The nanobody covers a patch of muconolactone Delta-isomerase, from Actinomycetes, where strands rich in charged side chains run beside a short helical stretch bearing tryptophans. Loops complete the surface with a mix of hydrophobic and polar residues.

Target sequence: MEFLVRTENLLPPETSDETRERLRAAERERAQQLRAAGTLKRLWRVPGRNATVGLYEAEDPAVLHEALTSLPMWKWMDVRVEALATHPQER

Starting nanobody: EVQLVESGGGLVQPGGSLTLSCAASGFTISDYYMAWYRQAPGKKRELVAGIGRSGRLIYMDSVKGRFTISRDNAKNSVYLQMNSLRAEDTAVYYCAASGIRGRRLEYWGQGTLVTVSS

Backbone model:
Amino acid sequence: MEFLVRTENLLPPETSDETRERLRAAERERAQQLRAAGTLKRLWRVPGRNATVGLYEAEDPAVLHEALTSLPMWKWMDVRVEALATHPQER
Amino acid sequence: EVQLVESGGGLVQPGGSLTLSCAASGFTISDYYMAWYRQAPGKKRELVAGIGRSGRLIYMDSVKGRFTISRDNAKNSVYLQMNSLRAEDTAVYYCAASGIRGRRLEYWGQGTLVTVSS
């Protein structure tokens, strides 16, 4: 199944540069693992916002949830998920 | 003109409860990350609780289970329910908003004083 995942990063602005850099590096590494597994298919930055849109593929919503919760930034992520099905015109 | 106006602060005994309110004008709170910060005398301003646009709730560890942030988009207001108050919760509480375009807290209220004392 494919999922459109909209994420906003709520990391407090007062977070130290050192902590922010460490979290971003860990997030990038975990995202690369999800890409290699085929779980994370594509990412977009939303212009003008501290926000990302991701296209994910997972067998079911529970597998998707495990992938999202494995991200180092999970506790600061404000997430909205839409499950997608193949449109008849795309067949 | 953008404004955030806090209310509901006051003097309360340890173990007591208060509800803080933050009425927003000049912008729609559903488009913003909304947060409560507090500042005790001689200390840095610190995050207490936050609510994301999609409903993510964030709490500092010391208030988790005692405080609840919520919002009412129809009233354009954010609330902080504070239960089991302790002396260390004494502070000026500020409502804040992070704008659509950045992660900075762009708007701040004037603050409301909460004093927990016998």

Numbering runs sequentially along each chain and follows no antibody scheme. Each variant is compared with the parent, meaning the best design so far. All structures and binding changes here are computed, and none has been checked by experiment.

## Variant 1: S54Y

With S54Y in CDR2, the nanobody is predicted to bind much more tightly. Serine offers only a backbone hydrogen bond to the target's D78. Tyrosine keeps that bond and lies against target strand residues R6, E8, D78, V79 and R80. Charged side chains have carbon-rich stems, which probably make a good bed for an aromatic ring. This variant becomes the parent.

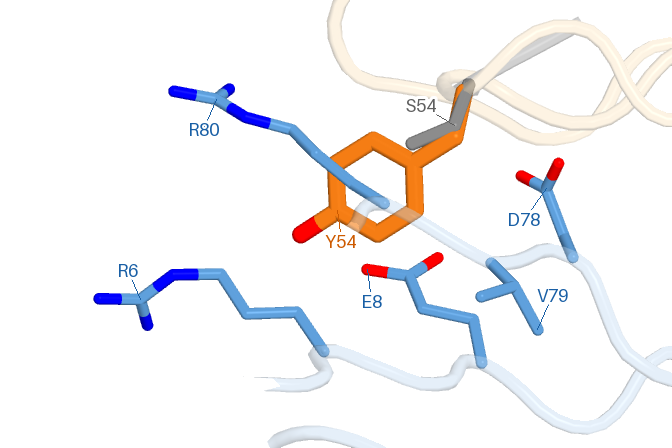
S54Y beside target R6, E8, D78, V79 and R80, with the old side chain gray, the new one orange and the target's residues blue. These views use one predicted model apiece and draw its polar contacts as dashes; the text goes by what most predictions agree on, which may be fewer bonds.

## Variant 2: Y54R

Y54R, at the same position, is strongly disfavored by the calculation. The tyrosine's spread across the target's strands is given up, and the variant cannot be placed reliably. A flexible, positive side chain may be a poor substitute for a ring beside the target's R6 and R80.

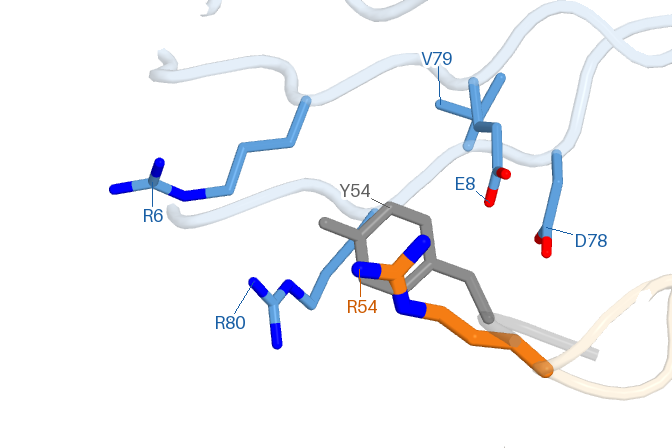
Y54R with target residues R6, E8, D78, V79 and R80.

## Variant 3: G55K

The CDR2 swap G55K makes the modelled interaction weaker. Glycine's backbone hydrogen bonds to the target's D78, whereas lysine only grazes that residue. A new backbone bond from the nanobody's D31 to the target's R49 does not make up the difference. Glycine may allow a loop shape that lysine resists, and it stays.

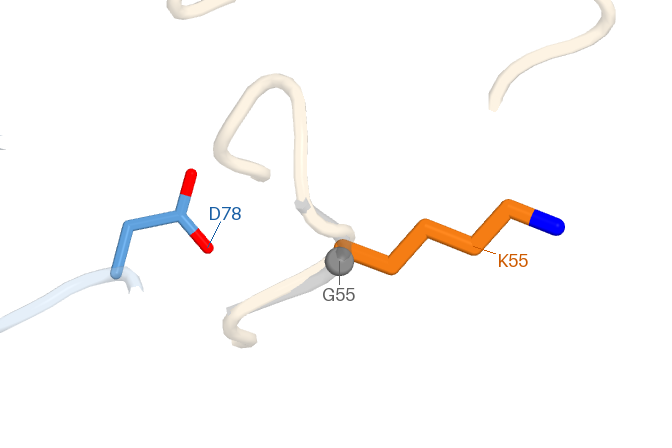
G55K next to the target's D78.

## Variant 4: R56Y

R56Y, also in CDR2, is predicted to destabilize the complex severely. The parent's arginine rests against target L10, W74, K75, M77 and D78, and hydrogen bonds to the backbone of W74, K75 and M77. No dependable arrangement emerges for the variant, but tyrosine probably cannot reproduce arginine's fan of hydrogen bond donors.

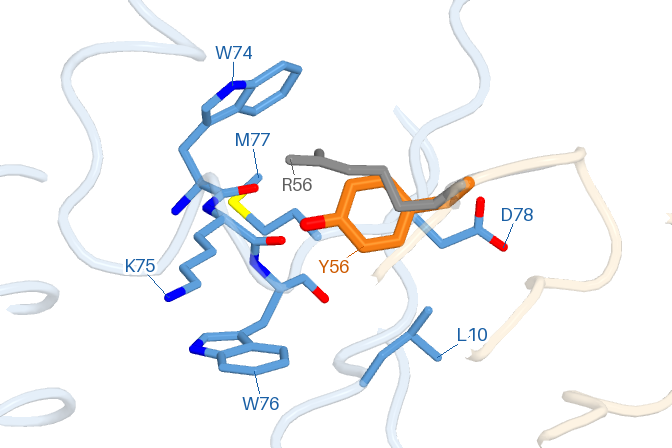
R56Y laid onto the parent's pose, with target L10 and W74 through D78.

## Variant 5: G52E

The predicted effect of G52E is strongly negative. This CDR2 glycine only brushes the target's L10 and D78, and with glutamate the binding geometry becomes uncertain. A residue with little contact can still matter: there may be no room here for a side chain.

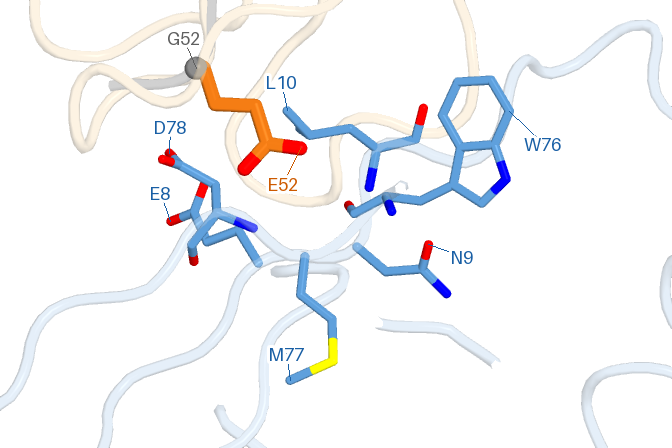
G52E superimposed on the parent's pose, with target E8 through L10 and W76 through D78.

## Variant 6: R56S

With R56S, the nanobody is predicted to bind more weakly. Serine keeps the hydrogen bonds to the target's M77 backbone and to D78, and adds a side-chain bond to D78. However, arginine's contacts with target L10, W74 and K75 disappear, which suggests that its reach is valuable.

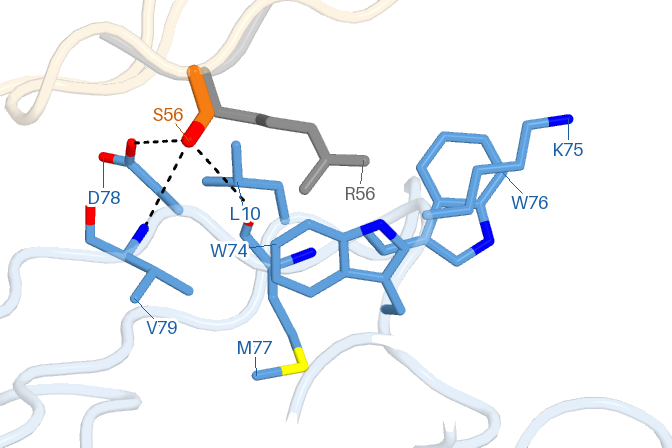
R56S among target residues L10 and W74 through V79.

## Variant 7: Y33F and R103V

Pairing Y33F in CDR1 with R103V in CDR3 makes the modelled interaction much weaker. Phenylalanine sits against the target's L10 just as tyrosine does. Valine settles against the target's N50, where arginine only skims P13 and N50. These contacts do not explain so large a loss, and neither swap can be blamed alone. Both are dropped.

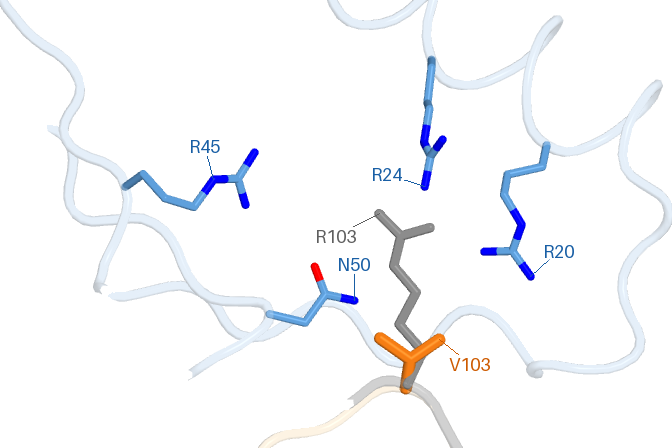
R103V with target residues R20, R24, R45 and N50.

## Variant 8: R101G and R103F

Together, the CDR3 swaps R101G and R103F are favored by the calculation. In the parent, R101 makes only glancing contact with target G48 and R49, as R103 does with P13 and N50. Now G101 forms a backbone-to-backbone hydrogen bond with the target's N50, and F103 lies along its G48, R49 and N50.

A closer fit and less positive charge near the target's R49 could both help, though the swaps' contributions cannot be separated. Both are carried forward alongside Y54.

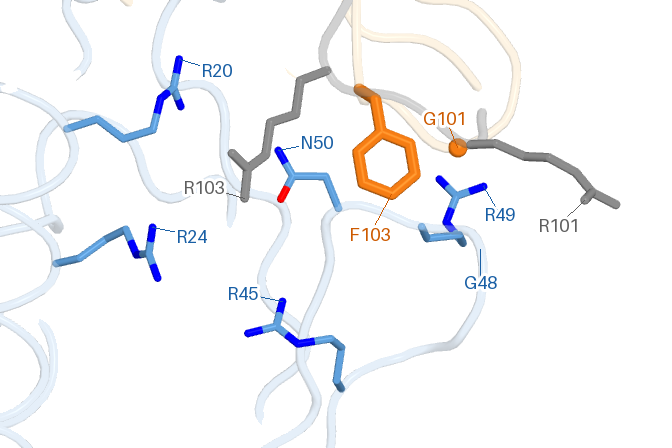
R101G and R103F with target R20, R24, R45, G48, R49 and N50.

## Variant 9: R53N and R56A

Combining R53N and R56A in CDR2 is predicted to weaken binding greatly. The swaps remove the side chain that forms a salt bridge with the target's E8 (R53) and the one that bonds to its backbone around W74 (R56). The variant has no trustworthy placement, and either loss could contribute.

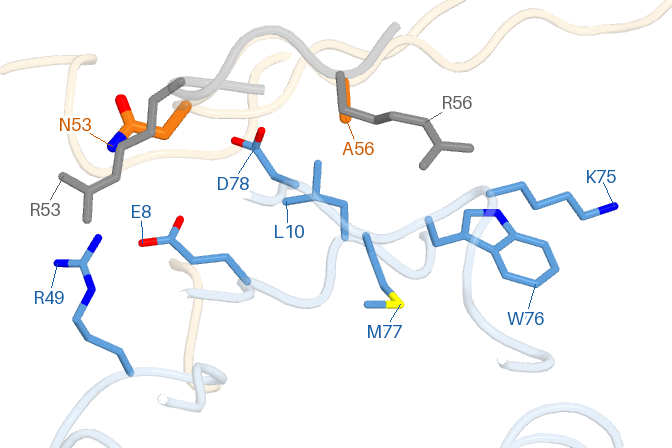
R53N and R56A with target E8, L10, R49 and K75 through D78.

## Variant 10: R56G and I58V

The calculation strongly disfavors R56G with I58V. Glycine removes the arginine side chain entirely, while valine shortens a CDR2 isoleucine that nestles against the target's L10 and W76. How this variant would sit is unclear. Earlier swaps make position 56 a likely cause, but the effect of valine alone is unknown.

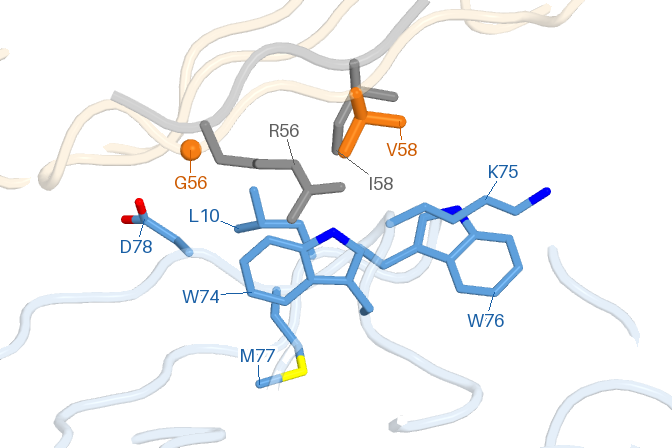
R56G and I58V with target L10 and W74 through D78.

## Variant 11: G52L

G52L has a large negative predicted effect. Glycine's light contact with target L10 and D78 gives way to a complex with no well-defined arrangement. Since hydrophobic leucine and charged glutamate both fare badly, the likelier problem is bulk or lost backbone freedom.

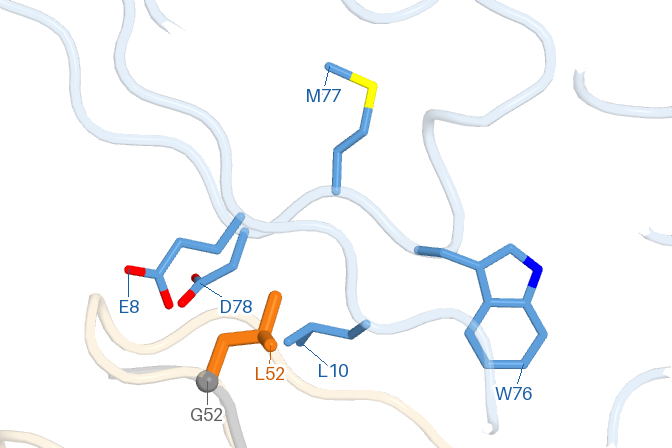
G52L laid onto the parent's pose, with target E8, L10, W76, M77 and D78.

## Variant 12: I58Y

I58Y is predicted to destabilize the complex substantially. Isoleucine touches the target's L10 and W76, while tyrosine keeps W76 and trades L10 for K75. The nanobody's framework residue L47 also picks up contact with the target's P12. A compact, branched side chain seems to suit the hydrophobic spot at L10 better than a long ring.

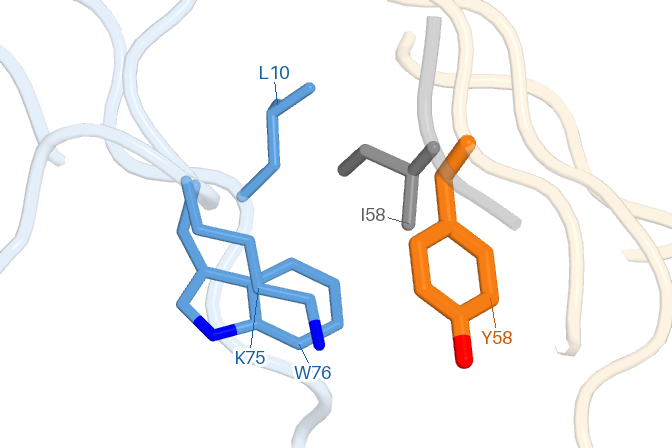
I58Y beside target L10, K75 and W76.

## Variant 13: Y54I

After Y54I, the modelled interaction gets far weaker. Tyrosine covers target R6, E8 and D78 through R80, whereas the isoleucine variant finds no convincing fit. Hydrophobicity alone appears insufficient here, perhaps because a branched side chain cannot lie across the strands as a flat ring does.

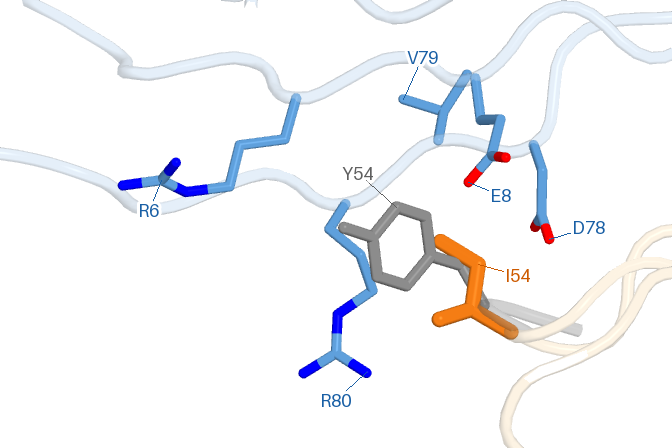
Y54I with target R6, E8, D78, V79 and R80.

## Variant 14: I100D

The CDR3 swap I100D is predicted to stabilize the complex. Isoleucine has no persistent target contact in the parent, while aspartate makes a backbone-to-backbone hydrogen bond with the target's N50. The nanobody's G99 also gains a backbone bond to target R49, although G101 loses its bond to N50 and Y54 its contact with E8.

Because the new bonds use the backbone, aspartate may act by resettling the loop, perhaps helped by its negative charge near the target's R49. This variant becomes the parent.

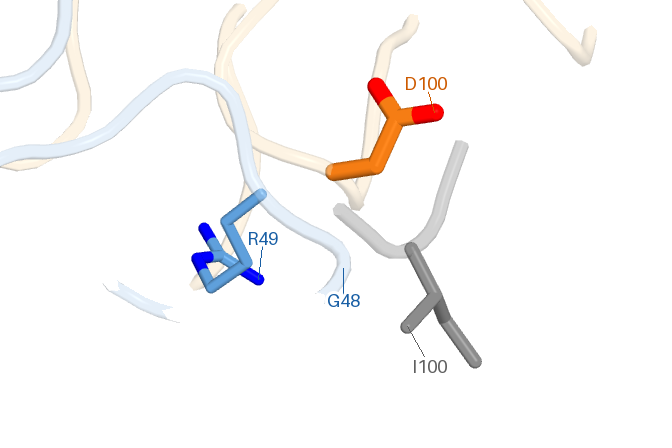
I100D near the target's G48 and R49.

## Variant 15: R53E and G101F

With R53E and G101F, the nanobody is predicted to bind much more weakly. R53 forms a salt bridge with the target's E8 while sitting near the like-charged R49. Glutamate reverses this, pairing with R49 and facing repulsion from E8.

In CDR3, phenylalanine leans on the target's G48, replacing a glycine with only faint contacts, and the backbone bonds from G99 and D100 to the target vanish. The charge reversal, the disturbed loop or both may be responsible.

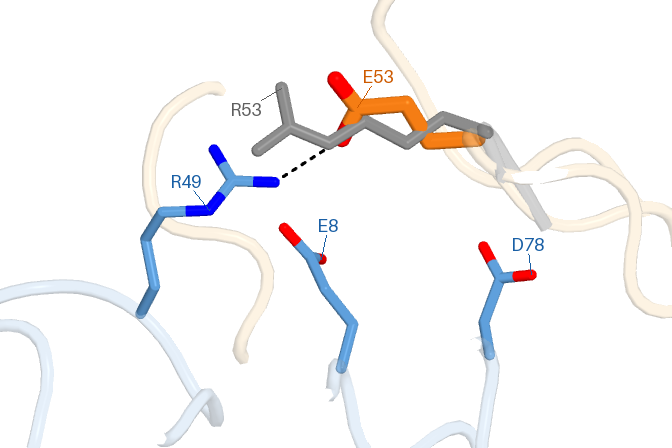
R53E with target E8, R49 and D78.

## Variant 16: Y54W and F103Q

Y54W with F103Q leaves predicted binding about the same. Tryptophan retains tyrosine's contacts and extends to the target's T7 and E8. Glutamine gives up phenylalanine's fit against target G48, R49 and N50, and scarcely reaches P13 and N50. A gain may be offsetting a loss, or both effects may be small. The parent is kept.

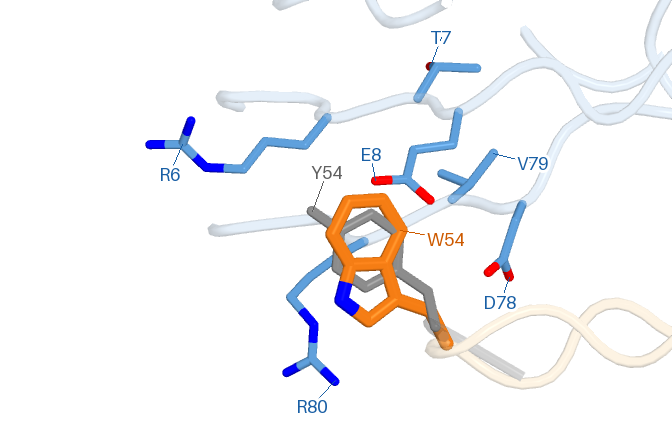
Y54W with target R6 through E8 and D78 through R80.

## Variant 17: R56I

R56I is heavily disfavored by the calculation. In this parent, arginine lies against target W74, M77 and D78 and hydrogen bonds to the M77 backbone. Isoleucine contacts W76, M77 and D78 and keeps the backbone bond to D78, but its side chain cannot donate a hydrogen bond. Nonpolar contact apparently cannot replace arginine's reach and polar tip.

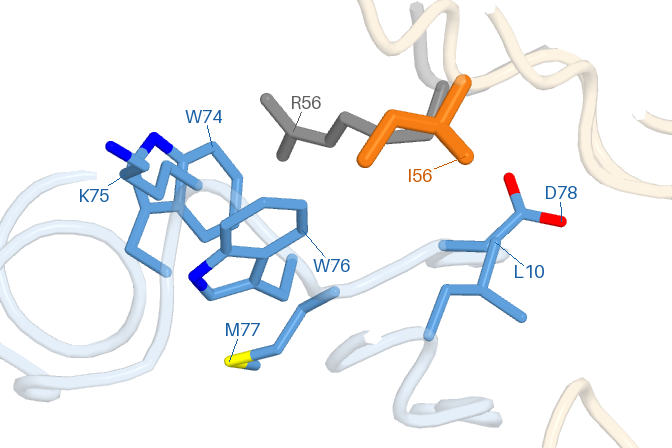
R56I among target residues L10 and W74 through D78.

## Variant 18: Y54R

Y54R, now in a parent with an altered CDR3, again has a strongly negative predicted effect. Arginine keeps contact with target D78, V79 and R80 and gains a salt bridge with E8. It also loses tyrosine's contact with R6 and brings positive charge close to R80. Those costs seem to outweigh the salt bridge, and tyrosine stays.

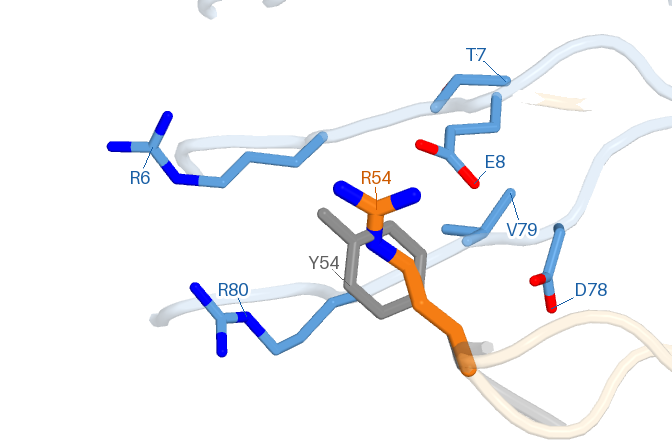
Y54R with target R6, T7, E8, D78, V79 and R80.

## What the predictions favor

The best design overall is variant 14, which carries S54Y, I100D, R101G and R103F. It is predicted to bind far more tightly than the starting nanobody, and its interface is modelled with confidence.

Final nanobody: EVQLVESGGGLVQPGGSLTLSCAASGFTISDYYMAWYRQAPGKKRELVAGIGRYGRLIYMDSVKGRFTISRDNAKNSVYLQMNSLRAEDTAVYYCAASGDGGFRLEYWGQGTLVTVSS

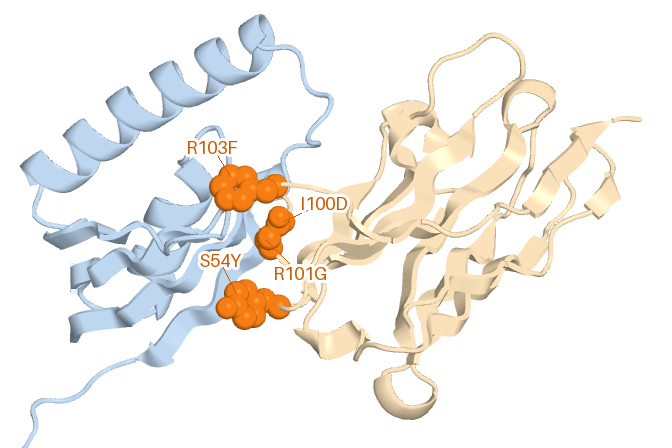
The whole final complex, with the target pale blue, the nanobody pale orange and side chains that differ from the start as orange spheres.

The predictions favor a CDR2 whose backbone, from position 53 to 56, hydrogen bonds to the target's D78. Position 54 does best with an aromatic ring across the strands: tyrosine, or possibly tryptophan, which appears only in a paired swap. Position 56 calls for arginine, reaching to the target's backbone at M77, and position 58 for isoleucine against target L10 and W76. Glycine is preferred at 52 and 55. R53 pairs with the target's E8 and looks worth keeping, though it is never changed alone.

In CDR3, the calculation favors aspartate at 100 and the combination of glycine at 101 with phenylalanine at 103, giving backbone bonds and ring contact along the target's loop from G48 to N50. The nanobody's Y33, Y37, L47 and L105 complete the interface at target L10, E14, W76 and P13, respectively.

The changes to avoid, by these predictions, are adding side chains at 52 or 55, putting arginine or isoleucine at 54, replacing R56 and enlarging position 58 to tyrosine. On this surface of mixed charges, a new salt bridge can come with a like-charged neighbor, so check both before counting on a gain.